Designing a minibinder against a GGDEF domain-containing protein

The target is a GGDEF domain-containing protein from Chloroflexota, and the sequence shown may be just one domain of it.

Target sequence: MNQDALQRALLEGAGNPALLDPATGALSREAFILRVEEAAALGARLGYGIAAVVIEVQWPPPGTLLDAVLGELVDRVWAQGRRSDSIARLAVNRLALLLPATDRYGAARTATRLERLLSEPCRVGPRAVWPRLSLKVAGTPAGQPAAAADVLAVVDPC

Starting binder, a 63-residue helical minibinder: SPVREDIAFFTRAFRWAMDRGLYQEAEDVLEQMSDFIDFVEDPDRKAALQEVLEELEEILAAQ

The target site consists of strands and loops, taking in W59 and much of the stretch from E120 to R132. All structures and binding outcomes here are computational estimates, and none has been measured.

Each variant is made from the reference, the best design so far, and compared with it. Replacements are always in the binder. The first reference is the starting binder, which has no reliably modelled position on the target.

1. Q: D6Y and D28M remove acids from helices 1 and 2, neither with established contacts. Is the predicted effect on affinity positive, negative, or null? A: Negative. This variant cannot be placed reliably either, so contacts offer no explanation.

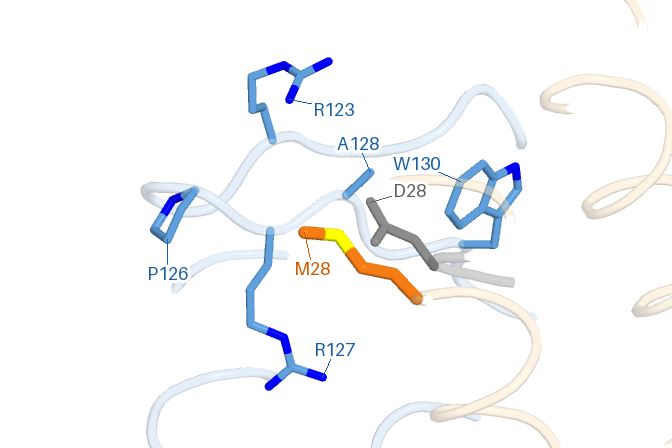
D28M near target R123, R127 and W130, with the old side chain gray, the new one orange and target residues blue. These views use one predicted model apiece and draw its polar contacts as dashes; the discussion ignores those that don't recur across predictions.

2. Q: P2D in helix 1 and F36L in helix 2 replace residues with no known partners. Are they likely to strengthen binding? A: No, they are predicted to weaken it. The binding position stays unresolved, as does the cause.

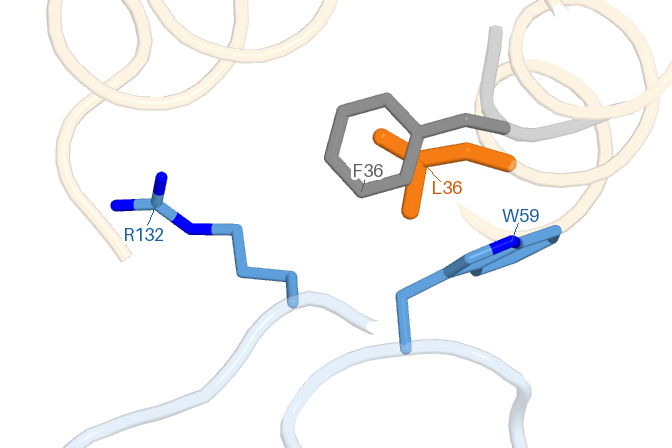
F36L beside target W59 and R132.

3. Q: D28I and Q32K alter two helix 2 residues whose contacts are undefined. Could you tell me whether they improve affinity? A: No, predicted affinity drops. The helix becomes less negative, but no trustworthy arrangement links that to the result.

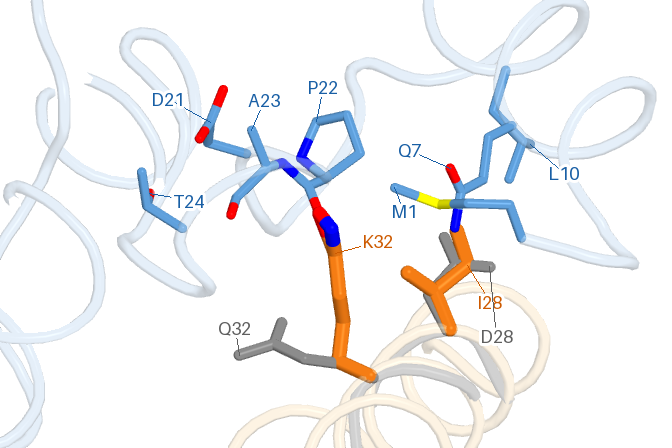
Q32K and D28I near target Q7, L10 and D21, with the old binder laid onto the new pose.

4. Q: A13E in helix 1 and D28V in helix 2 also change residues without assigned contacts. Would binding suffer? A: Yes, modelled binding suffers. Placement remains too uncertain to say why, and the starting binder is still the reference.

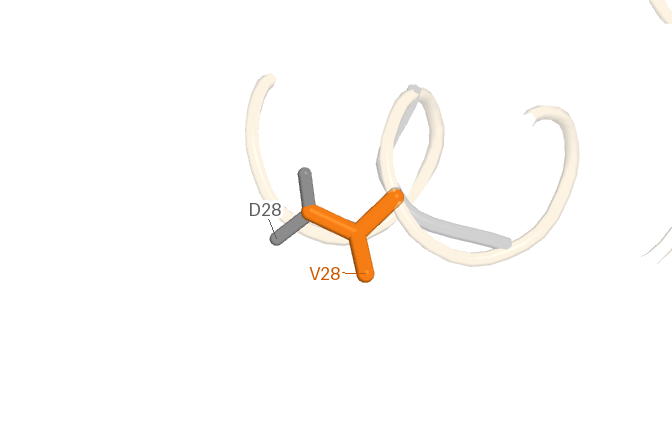
D28V, with the old binder laid onto the new pose and no target residue close enough to draw.

5. Q: F9H in helix 1 and V29A in helix 2 replace hydrophobic residues with no settled partners. Are they an upgrade over the reference? A: Yes, a predicted upgrade, and both are kept. The binder now docks clearly: H9 lies against target W130 and R132 and hydrogen-bonds to the backbone of W130 and P131, while binder A29 rests on W130. The smaller alanine may make room for that tryptophan, though the two effects are not separated.

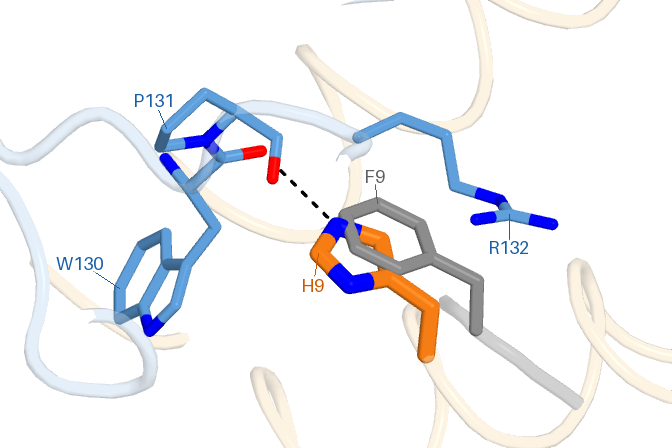
F9H beside target W130, P131 and R132.

6. Q: Q32E adds charge to a glutamine that touches target W59 and V129 and hydrogen-bonds to the W130 backbone. Is the computed effect on affinity positive, negative, or null? A: About null, so Q32 stays. Glutamate keeps those contacts and adds a hydrogen bond to W59, but binder R45 now approaches target R132. Repulsion between the arginines may offset the added bond.

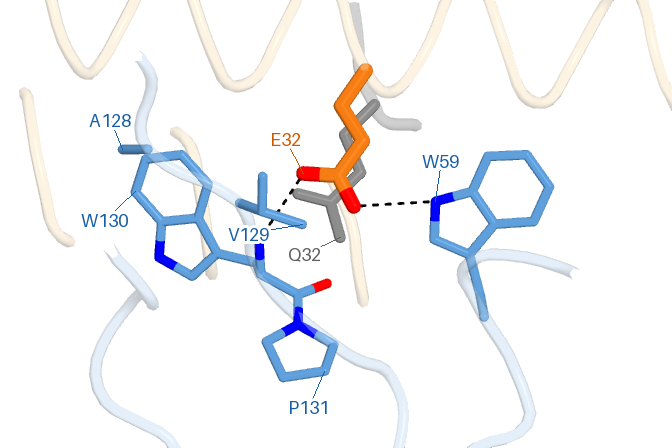
Q32E among target W59, V129 and W130.

7. Q: In helix 2, E25W replaces a residue salt-bridged to target R123, and D35E lengthens one resting on target W59. Is stronger binding likely? A: Yes, it is predicted, and both carry forward. Binder W25 covers target P121, R123 and A128, while E35 keeps the W59 contact and forms a salt bridge with target R127. The broad ring, the acid's longer reach, or both could be responsible.

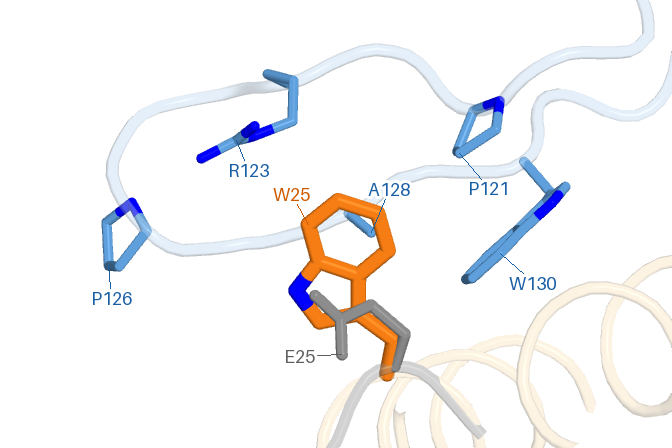
E25W beside target P121, R123 and A128.

8. Q: D28I replaces an aspartate that only grazes target R127, A128 and W130. Can you say whether affinity improves? A: No, computed affinity falls. Isoleucine merely brushes A128 and W130. An acid may suit the neighborhood of positively charged R127 better, consistent with the earlier paired losses involving methionine, isoleucine and valine here.

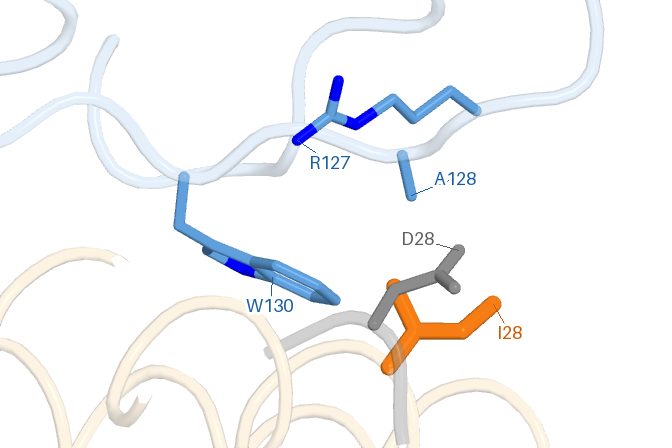
D28I beside target R127, A128 and W130.

9. Q: E5H changes a helix 1 residue salt-bridged to target R132, and F36I changes a ring lying against target W59 and R132. Would binding suffer? A: Yes, predicted binding suffers greatly. The binder no longer docks convincingly. Losing the charge pair, the aromatic contact, or both may explain it.

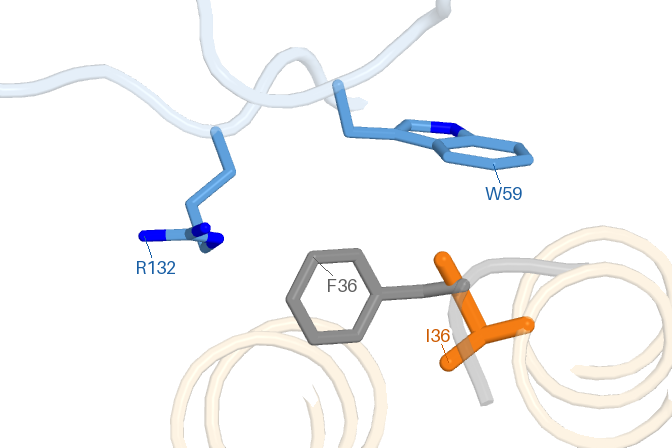
F36I near target W59 and R132.

10. Q: H9F restores phenylalanine where histidine touches target W130 and R132 and hydrogen-bonds to the target backbone. Is it an upgrade? A: Yes, a large predicted upgrade, and this becomes the reference. Binder F9 lies across target W130, P131 and R132, although binder E5 loses its R132 salt bridge and binder W16 leaves W130. Nonpolar ring packing appears to outweigh histidine's hydrogen bonds. This hints that V29A drove the gain in variant 5, though other positions have changed since.

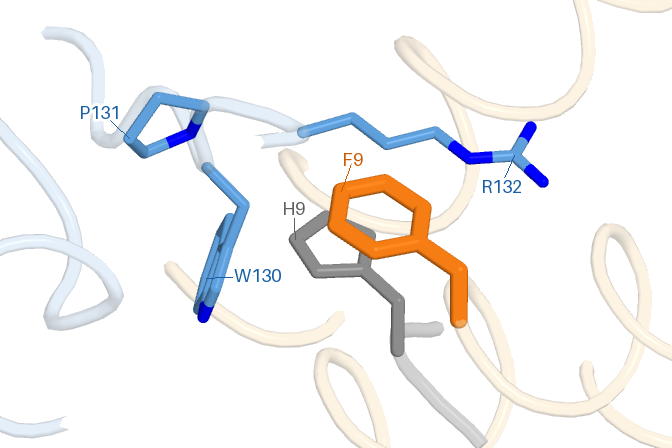
H9F beside target W130, P131 and R132.

11. Q: A13S adds a hydroxyl to a residue touching target W130, and E35A removes an acid paired with target R127. Is the expected effect on affinity positive, negative, or null? A: Roughly null, and the reference stands. Serine still touches W130, while alanine just skims target W59. Either the salt bridge matters little or serine compensates for its loss.

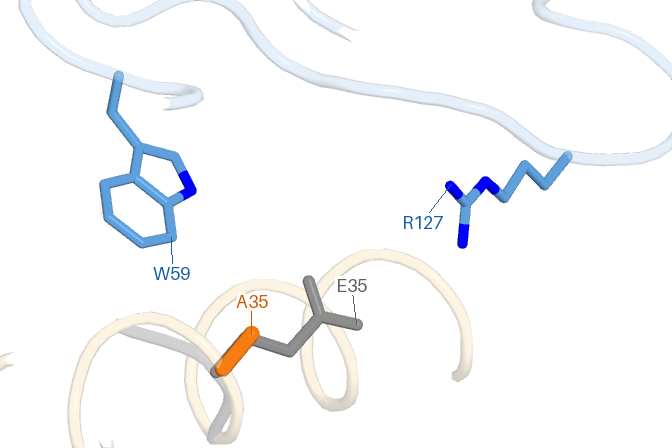
E35A near target W59 and R127.

12. Q: E5Q replaces a residue now only brushing target R132, and F36V replaces the ring against target W59. Are they likely to strengthen binding? A: No, much weaker binding is predicted. No dependable placement remains. Because binder E5 makes so little contact, the lost ring is the likelier cause, though it is not tested alone.

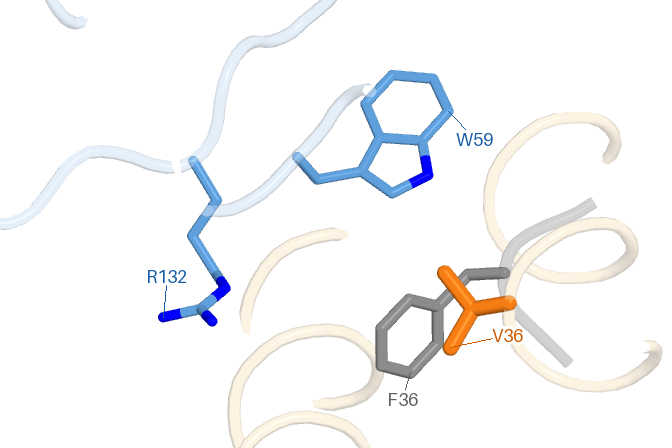
F36V near target W59 and R132.

13. Q: F9M puts a flexible chain in place of the ring spanning target W130, P131 and R132. Could you tell me whether affinity improves? A: No, modelled affinity drops sharply. The binding position becomes uncertain. Both histidine and phenylalanine support docking here, so a flat ring seems to matter beyond hydrophobicity alone.

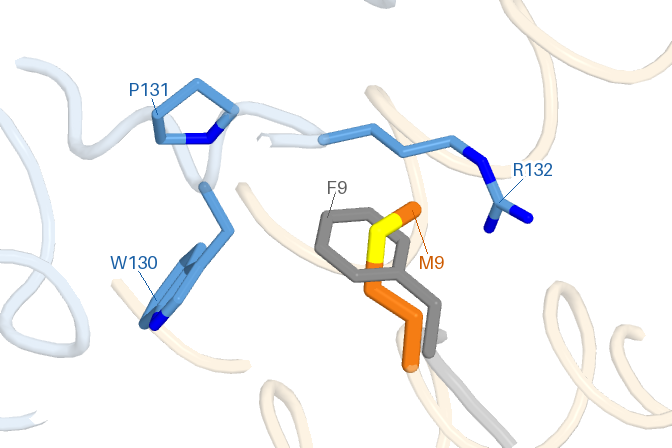
F9M beside target W130, P131 and R132.

14. Q: D6S removes an acid salt-bridged to target R132, and A29I enlarges a residue nestled against target W130. Would binding suffer? A: Yes, severely, according to the prediction. The binder has no convincing placement. Isoleucine may crowd W130, as the original valine may have, but the missing salt bridge could also contribute.

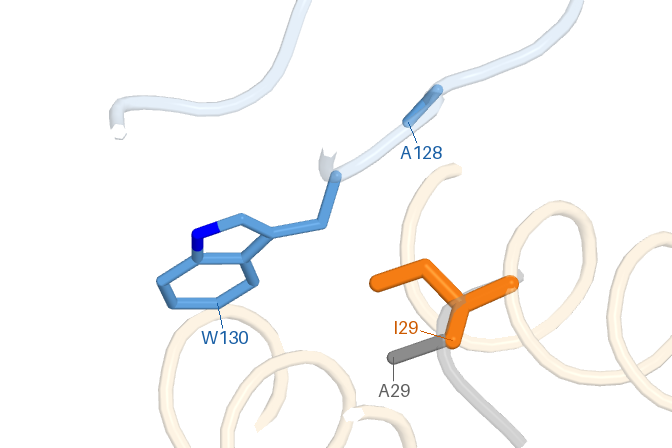
A29I beside target A128 and W130.

15. Q: Q32I replaces the glutamine that now contacts target W59 and W130 and hydrogen-bonds to the W130 backbone. Is it an upgrade? A: No, a large predicted downgrade. Isoleucine makes only glancing contact with target W59, R127, A128 and V129. The position appears to need the reach and hydrogen bonding that glutamine and glutamate share.

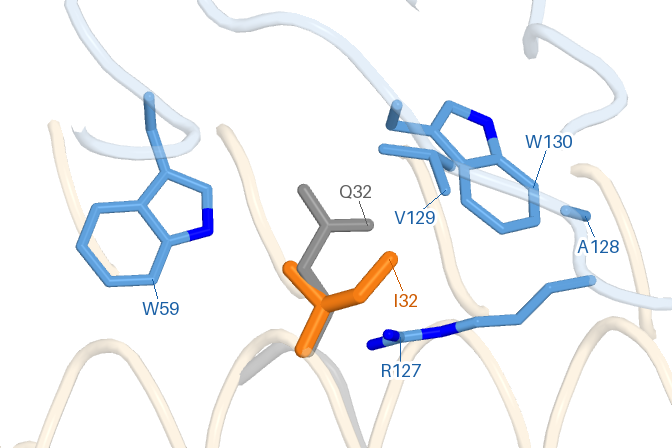
Q32I among target W59, V129 and W130.

16. Q: D6E lengthens the acid paired with target R132, and E35V removes the one paired with target R127. Is the predicted effect on affinity positive, negative, or null? A: Strongly negative. Docking becomes unreliable. Since variant 11 tolerates losing the R127 bridge, the cause may be extra length at binder position 6 or valine's poor fit in a helix.

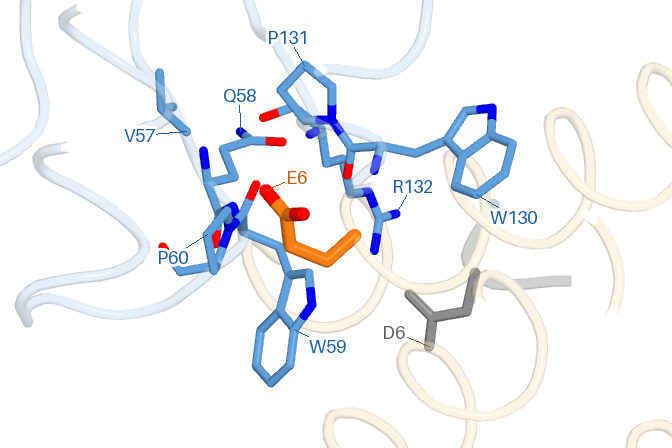
D6E near target W59, W130 and R132, with the variant laid onto the earlier design's pose.

17. Q: W16L replaces a helix 1 ring resting on target P121, and F39M a helix 2 ring against target W59 and P61. Is tighter binding likely? A: No, computed binding is far weaker. Leucine makes no lasting contact, and methionine keeps only P61. Binder R20 gains a salt bridge to target E120 and binder W25 reaches target W130, but these apparently cannot make up for the lost packing.

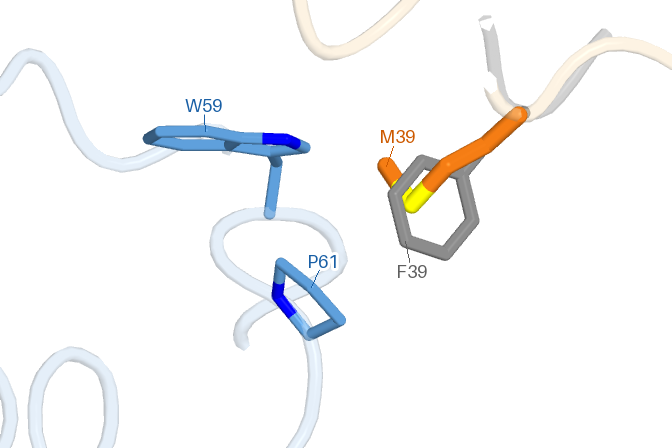
F39M beside target W59 and P61.

18. Q: A13S changes the alanine against target W130, and F39T shrinks the residue against target W59 and P61. Can you say whether affinity improves? A: Yes, predicted affinity improves, and both are adopted. Serine keeps the W130 contact, and threonine keeps only W59. Retaining W59, which methionine lost, may matter, but the contacts neither explain the gain nor assign it to one replacement.

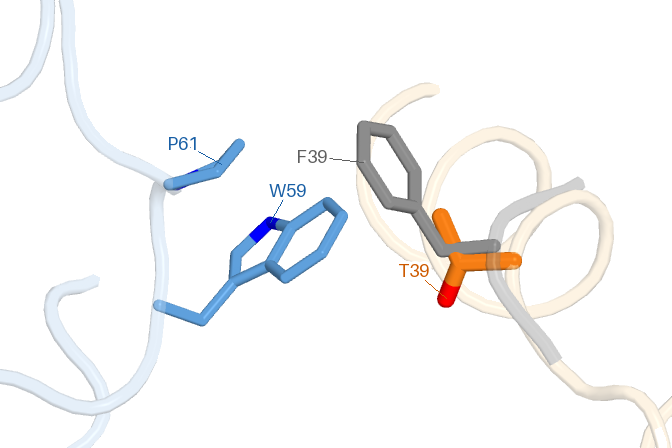
F39T beside target W59 and P61.

19. Q: A29M lengthens the small side chain touching target W130. Would binding suffer? A: Yes, it is expected to suffer greatly. Methionine still touches W130, as binder W25 now does, but binder D28 loses contact with target R127. The added bulk probably shifts helix 2, in keeping with the poor results for designs carrying valine or isoleucine here.

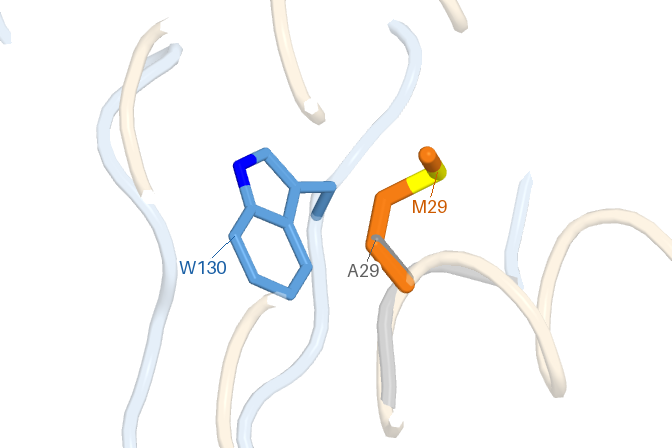
A29M beside target W130.

The best design overall is variant 18, which carries A13S, E25W, V29A, D35E and F39T relative to the start. Its interface is confidently modelled, and its predicted binding is far better than that of the starting binder.

Final sequence: SPVREDIAFFTRSFRWAMDRGLYQWAEDALEQMSEFIDTVEDPDRKAALQEVLEELEEILAAQ

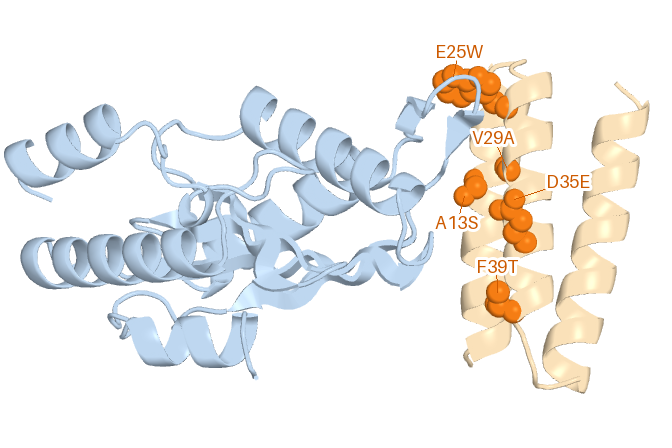
The final complex, with the target pale blue, the binder pale orange and side chains that differ from the start as orange spheres.

The predictions favor a binder that surrounds target W130 with phenylalanine at position 9, small residues at 13 and 17, alanine at 29, and glutamine or glutamate at 32 to hydrogen-bond to its backbone. Around that core, binder F36 and T39 meet target W59, and binder W16 and W25 cover target P121, although these positions were only changed in pairs. Acids suit the target's arginines: binder D6 pairs with R132, while D28 and the possibly dispensable E35 meet R127.

The predictions most clearly disfavor bulk at binder position 29, methionine or histidine in place of F9, and isoleucine at 28 or 32. Paired replacements also caution against altering D6 or removing the rings at 16 and 36.